Interviewer: Here is a chemical problem: a helical surface that is largely nonpolar, yet edged with charged and hydroxyl-bearing side chains. A binder has to cover the greasy part without leaving the polar rim unpaired. The target is a helix-turn-helix domain-containing protein from Actinomycetes, and such domains commonly bind DNA.
The target's sequence: MQHRAPEVHSPRERRDVESGEPGGAVPVRLHRIPDAMRLLSLSRSVIYEQIRSGRLRSVRQGRTRLIPADAIAEYVELLVREADDGAA
The nanobody we start from: QVQLVEYGGGSVQAGGYLRLSCVASGSTDRIIVMGWYRQAPGKERELVASIIGNIYPKYADSVKGRFTISRDNAKNTVYLQMNSLKPEDTAVYYCAARLVGSREGYYWGQGTQVTVSS
How does that nanobody meet the surface?

Designer: One caution first: everything said here about structure and binding is inferred by computation, and none of it has been observed at the bench. In the starting model, three binder isoleucines do much of the greasy work. I32 in CDR1 packs against target L40, L42 and L79, while I52 and I55 in CDR2 cover target V76 and L39. Y56 also rests on V76, and V100 in CDR3 packs against target L42, V46 and Q50. At the rim, binder R30 forms a salt bridge with target E49, and D29 hydrogen-bonds to target S43. N54 and N73 both bond to target S41, and the R98 side chain reaches the backbone of target E82.

Interviewer: Take V33Y/G53V/V100A/Y106L, spread over all three CDRs. What does it do to the strength of the complex?

Designer: It weakens it, by a large predicted margin, so the starting design stands. V100 is the one with real contacts to lose, on target L42, V46 and Q50. G53 only grazes L39, L40 and S41, Y106 brushes A83, and V33 has no steady partner. The model finds no trustworthy placement for the variant, so there are no new contacts to read. Alanine offers less nonpolar surface than valine, which may contribute, but four swaps together can't be separated.

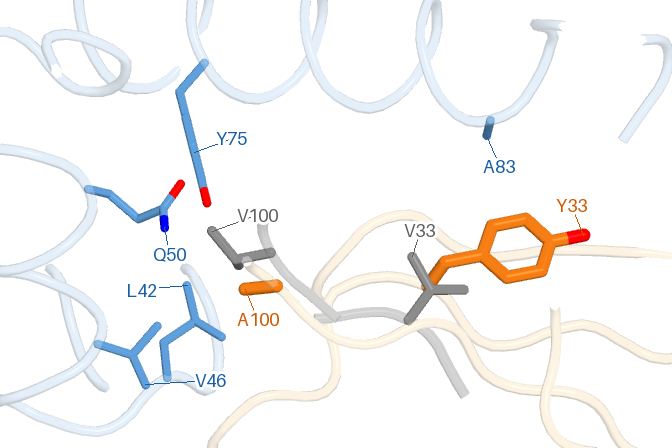
Close-up of V100A and V33Y, with the old side chains in gray, the new ones in orange, and target residues L42, V46, Q50, Y75 and A83 in blue. These views use one predicted model apiece and draw its polar contacts as dashes; the text follows the consensus of the predictions, so the two can differ.

Interviewer: Assume G53L/I55Y/R98T/V100L were introduced instead. Is binding to the target predicted to drop?

Designer: Yes, it's predicted to drop, and the starting design stays in place. There are gains: L53 packs on target L40 and L79, and the Y55 side chain hydrogen-bonds to the backbone of L39, though I55's packing there goes. Against that, T98 loses R98's bond to the E82 backbone, and L100 keeps only Q50 of V100's three partners. The binder also shifts, costing I32 its contacts with L40 and L42. Threonine is shorter than arginine and may simply not reach, but the swaps share the blame.

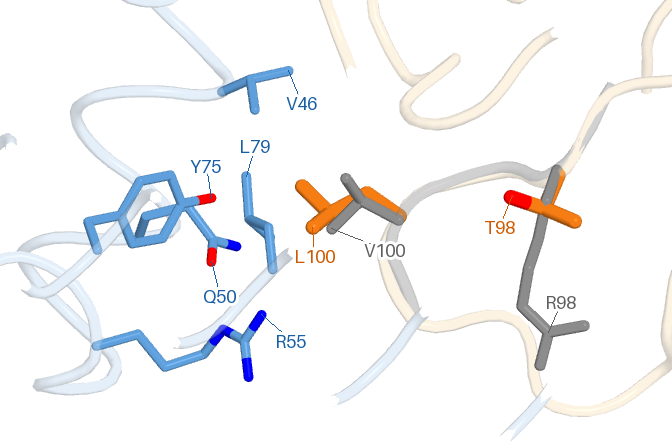
Close-up of V100L and R98T, with the old binder laid onto the new pose and target residues V46, Q50, R55, Y75 and L79 drawn.

Interviewer: Next, Y106G alone, in CDR3. Is that variant a gain or a loss for binding, in your view?

Designer: Seemingly a gain, by prediction, so G106 is carried forward. Y106 only brushes target A83, and G106 only brushes A5 and P6, so the direct exchange is small. The larger change is a shift of the whole binder. V33 now packs on target V8, while framework Y37 packs on P6 and its side chain bonds to the E7 backbone. In return, N54 loses its side-chain bonds to S41 and the R38 backbone, and V100 loses V46. Removing a bulky ring may be what allows the new fit.

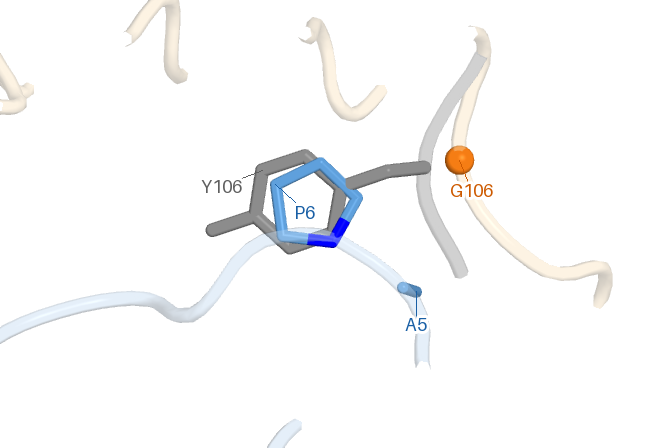
Close-up of Y106G, with the old binder laid onto the new pose and target residues A5 and P6 drawn.

Interviewer: What happens to affinity for the target when R30Y/I31Y/V33M/S102A is introduced into the binder?

Designer: Predicted affinity falls a long way, and the best design so far is unchanged. Before the swaps, R30 holds its salt bridge with target E49 and V33 packs on V8. I31 lies lightly against L40, S41 and L42, and S102 touches nothing steadily. Afterwards the model can't place the binder with confidence. Tyrosine has no positive charge to offer E49, a plausible part of the loss, though this group doesn't isolate it.

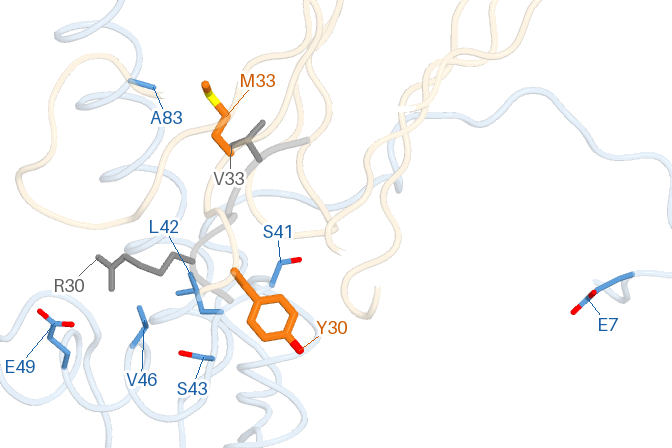
Close-up of R30Y and V33M, with target residues E7, S41, L42, S43, V46, E49 and A83 drawn.

Interviewer: And what happens to binding if we go with S102E, a single swap in CDR3?

Designer: Nothing really; it's predicted to stay roughly unchanged, and the swap isn't kept. Neither S102 nor E102 has a steady target contact, so the added negative charge probably has little to act on. The one recorded difference is elsewhere: V33 no longer packs on target V8.

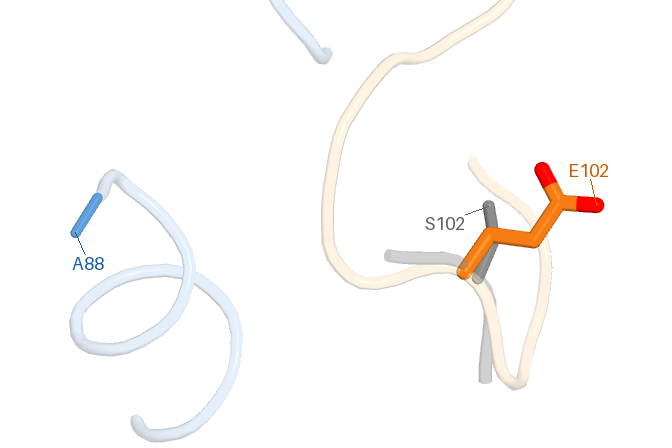
Close-up of S102E, with target residue A88 drawn.

Interviewer: Y107R is next door to the glycine at 106. What does it do to the strength of the complex?

Designer: It weakens it, according to the prediction, so Y107 stays. The tyrosine touches target P6 lightly, and the arginine finds no steady partner. The binder shifts too: R30 and V100 both gain packing on target V46, but V33 loses V8, and Y37 loses both P6 and its bond to the E7 backbone. A charged side chain with nothing to pair with may be a poor trade for an aromatic one here.

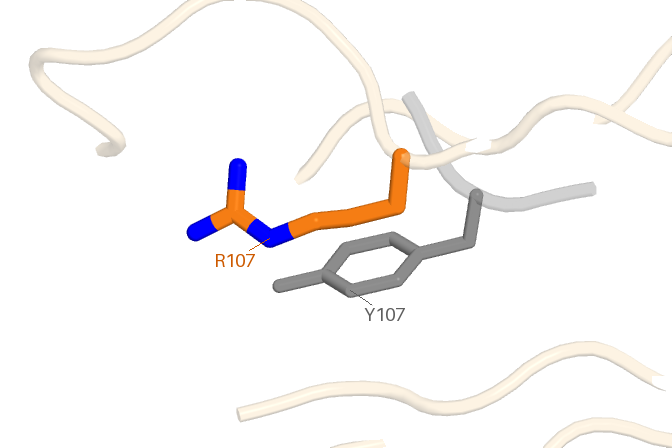
Close-up of Y107R, where no target residue lies close enough to be drawn.

Interviewer: Assume Y56D, in CDR2, were introduced. Is binding predicted to drop?

Designer: No, it's predicted to stay level, and the best design so far keeps its tyrosine. Y56 packs on target P11 and V76, and D56 holds neither. Other contacts go as well: D29's backbone bond with S43, S50's bond to H9, and I52's packing on H9. V100, however, regains V46 and makes a backbone hydrogen bond to target R55. Those gains may offset the loss of nonpolar contact at 56.

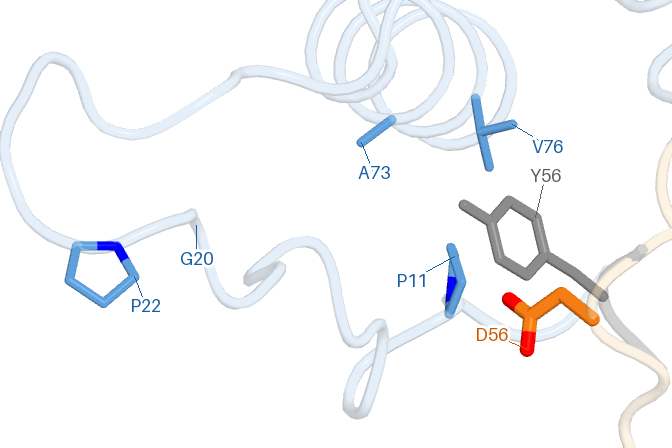
Close-up of Y56D, with target residues P11, G20, P22, A73 and V76 drawn.

Interviewer: Now D29G/I31L/Y56E/G106P. Is that variant a gain or a loss, in your view?

Designer: Seemingly a loss, and a large one by prediction, so none of it is adopted. D29 is the best connected of the four, bonding to target S43 through both side chain and backbone. Y56 packs on P11 and V76, while I31 and G106 make only light contact. The variant has no dependable modelled pose. Glycine has no side chain with which to hold S43, which may matter, but the group hides each swap's share.

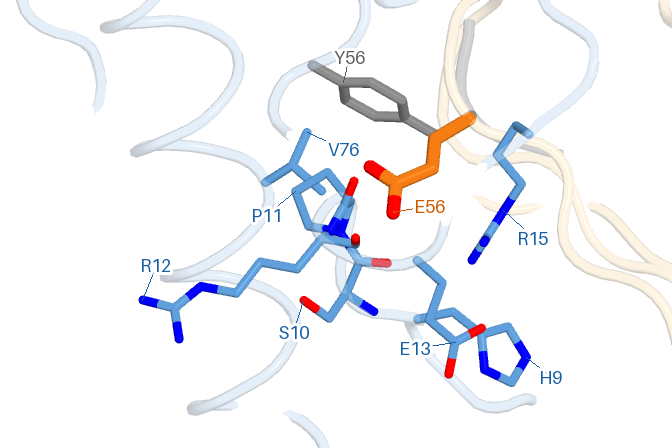
Close-up of Y56E, with the variant laid onto the earlier design's pose and target residues H9, S10, P11, R12, E13, R15 and V76 drawn.

Interviewer: What happens to affinity when I31V/I52T/I55F/Y56T goes into the binder?

Designer: Affinity falls sharply in the prediction, and the best design so far remains. The starting contacts are mostly nonpolar: I52 on target V8, H9 and V76, I55 on L39, and Y56 on P11 and V76, with I31 lightly against L40, S41 and L42. No reliable arrangement emerges after the swaps. Threonine is smaller and more polar than isoleucine, so I52T may cost greasy contact, but it can't be singled out.

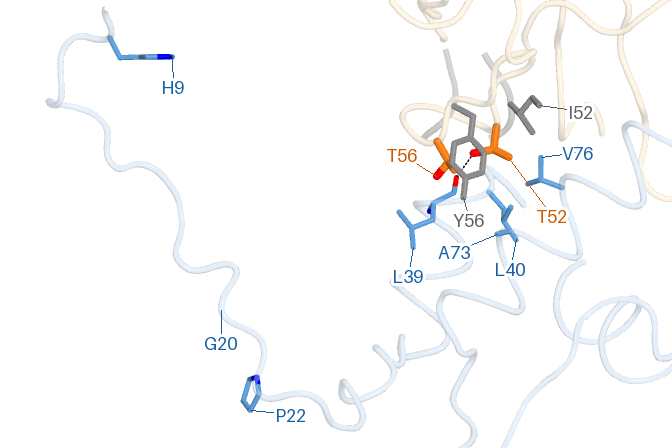
Close-up of I52T and Y56T, with target residues H9, G20, P22, L39, L40, A73 and V76 drawn.

Interviewer: What happens to binding if we go with T28V/V33E/S102A/E104S?

Designer: It improves, by prediction, and all four swaps are carried forward alongside G106. Oddly, none of the new side chains has a steady target contact, and V33 gives up its packing on V8. The visible gains come with a shift in the binder: I52 adds target L79, Y56 adds V80, and the R98 side chain bonds to the L79 backbone. I32 loses L40, and Y37 loses P6 and the E7 backbone. More nonpolar cover along the helix may explain the gain, but the contacts don't show which swap brings it about.

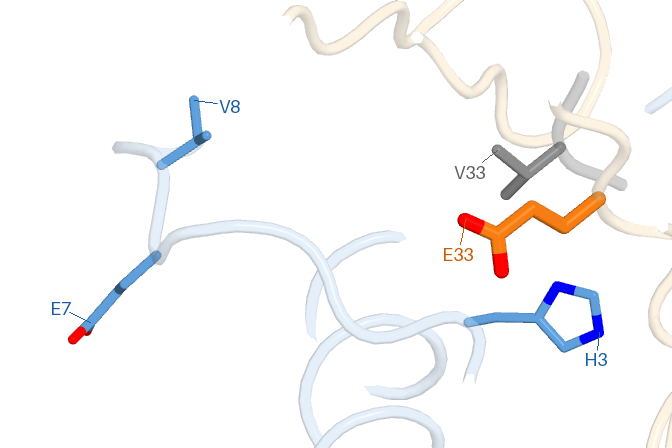
Close-up of V33E, with target residues H3, E7 and V8 drawn.

Interviewer: N54I/I55L/A97H/R98E, then. What does it do to the strength of the complex?

Designer: It weakens it greatly, by prediction, so the best design so far holds. The CDR2 half looks tolerable: I54 packs on target R38 and L39 and keeps the backbone bond to L39, and L55 still packs on L39. H97, like A97, has no partner. E98, though, loses R98's bond to the L79 backbone and its packing on A83. After a shift, D29 also loses its hydrogen bond to S43, and Y56 trades V80 for I72. Replacing a long positive side chain with a shorter negative one may be costly, though the group leaves that unproven.

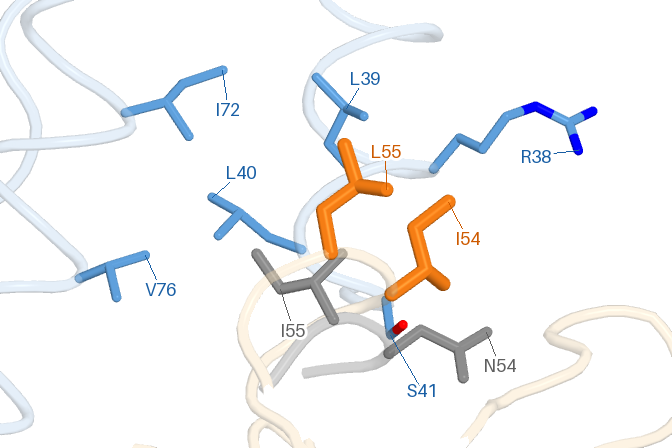
Close-up of N54I and I55L, with target residues R38, L39, L40, S41, I72 and V76 drawn.

Interviewer: Assume G106P were introduced by itself. Is binding predicted to drop?

Designer: Yes, predicted to drop, and the glycine stays. Neither residue has a steady target contact, so the effect is indirect. I32 gains target L40, but I52 loses L79 and Y56 loses V80. Proline is bulkier than glycine, and that may be enough to disturb the fit.

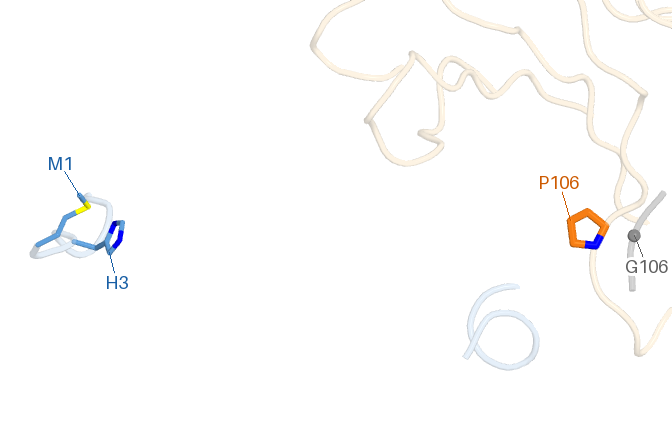
Close-up of G106P, with target residues M1 and H3 drawn.

Interviewer: Is G53Y/Y56H/A96Y/Y107W a gain or a loss for binding, in your view?

Designer: Seemingly a loss, again large by prediction, with nothing carried forward. Y56 packs on target V76 and V80, and G53 sits lightly against L39, L40 and S41. A96 and Y107 have no steady partners. The model doesn't settle on a credible pose. A tyrosine ring in place of glycine at 53 adds much bulk close to the target, one possible cause among four swaps.

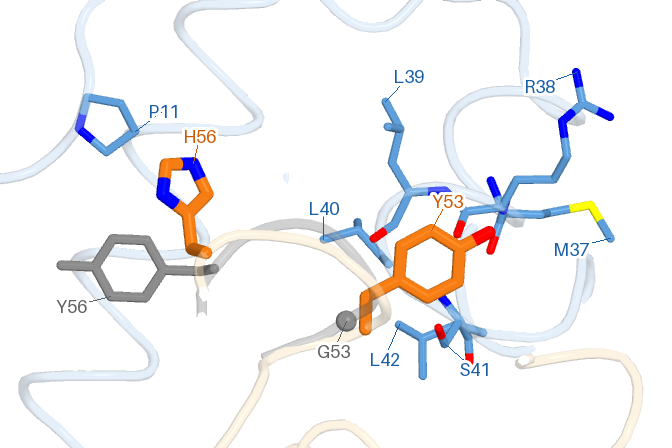
Close-up of Y56H and G53Y, with the variant laid onto the earlier design's pose and target residues P11, M37, R38, L39, L40, S41 and L42 drawn.

Interviewer: What happens to affinity with I32P/K58R/G105V/G106D?

Designer: Predicted affinity falls heavily, and the best design so far is untouched. Only I32 has steady contacts beforehand, on target L42 and L79; the other three have none. The resulting pose can't be trusted. Proline has less nonpolar surface than isoleucine, which may hurt, but the other swaps cloud the picture.

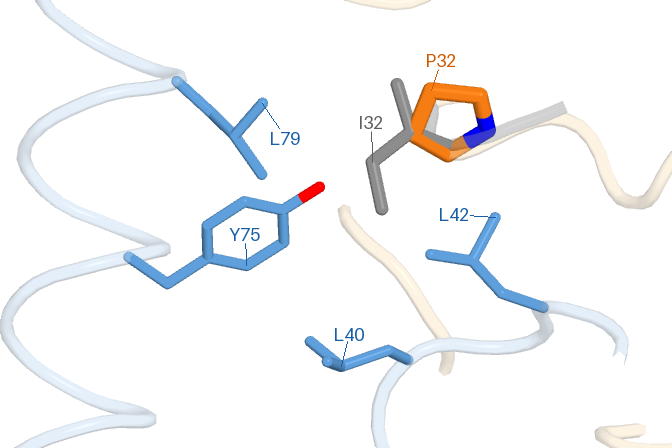
Close-up of I32P, with the variant laid onto the earlier design's pose and target residues L40, L42, Y75 and L79 drawn.

Interviewer: And if we go with D29N/I32L/E33R/Y56R?

Designer: Binding gets much weaker in the prediction, so these swaps are dropped. D29 bonds to and packs on target S43, I32 packs on L42 and L79, and Y56 covers V76 and V80, while E33 has no steady contact. With no convincing pose afterwards, the contacts don't explain which change does the damage.

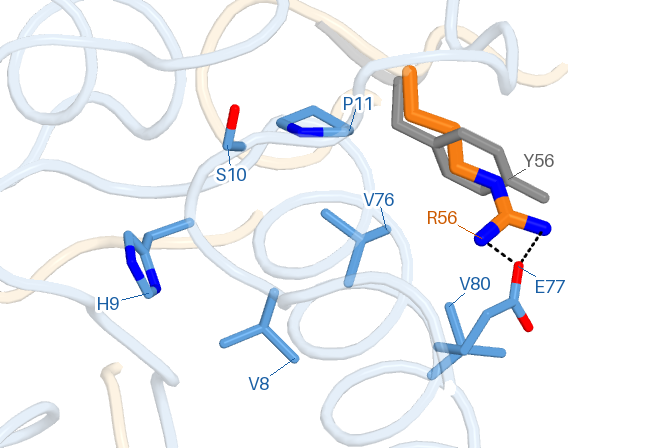
Close-up of Y56R, with target residues V8, H9, S10, P11, V76, E77 and V80 drawn.

Interviewer: R30L isolates one CDR1 position. What does it do to the strength of the complex?

Designer: It weakens it, with a large predicted loss, and R30 stays. The arginine's salt bridge with target E49 disappears, and the leucine only grazes V46. The binder shifts, D29 loses both its bond to and its packing on S43, and Y56 loses V80. Leucine has no charge to pair with E49, the likeliest reason.

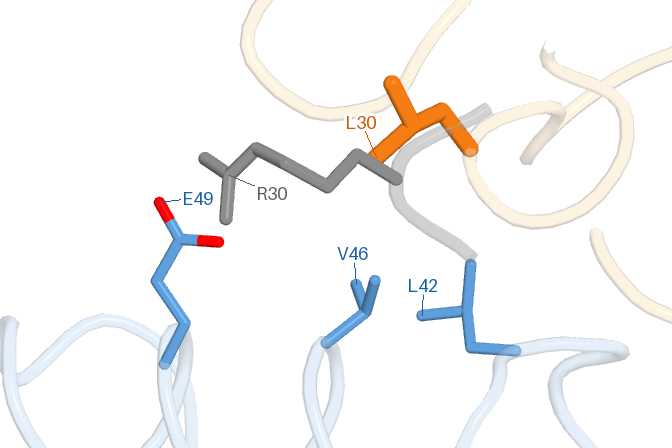
Close-up of R30L, with target residues L42, V46 and E49 drawn.

Interviewer: So which design comes out ahead, and how does it differ from the start?

Designer: The one carrying T28V/V33E/S102A/E104S/Y106G. It is predicted to bind better than the starting nanobody, with a confident modelled interface.
The final binder's sequence: QVQLVEYGGGSVQAGGYLRLSCVASGSVDRIIEMGWYRQAPGKERELVASIIGNIYPKYADSVKGRFTISRDNAKNTVYLQMNSLKPEDTAVYYCAARLVGARSGGYWGQGTQVTVSS

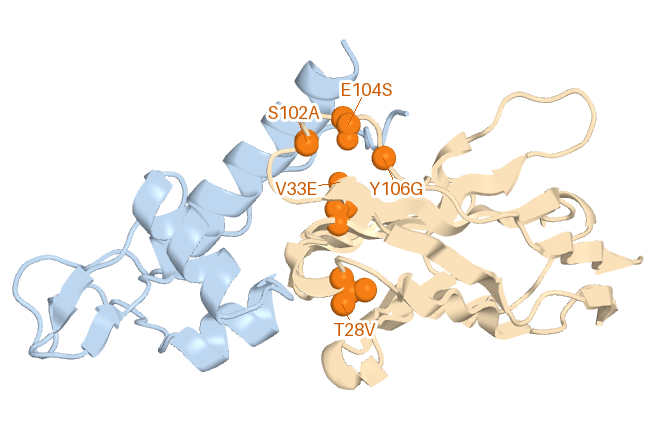
The whole final complex, with the target in pale blue, the binder in pale orange, and the side chains that differ from the start shown as orange spheres.

Interviewer: What, then, does this target want from a binder?

Designer: The predictions favor a positive charge at 30, facing target E49; R30L alone makes that the clearest lesson. They also favor something small at 106, where glycine beats tyrosine and proline alone is worse. Y107 looks better than arginine, at least in the earlier background.

Nonpolar side chains at 32, 52, 55 and 100 cover target L39, L42, V46, V76 and L79. Keeping those residues is the cautious choice, although their replacements fail only in groups. The same doubt applies to keeping glycine at 53, aspartate at 29 for S43, and arginine at 98 for the L79 backbone. N73, never varied, bonds to S41 and the R38 backbone.

Y56 covers V76 and V80, yet aspartate alone is predicted to be neutral there, so an aromatic is reasonable rather than required. Position 102 seems tolerant. Glutamate at 33 belongs to a winning group, but its own share is unknown. Above all, avoid losing the charge at 30 or adding bulk at 106.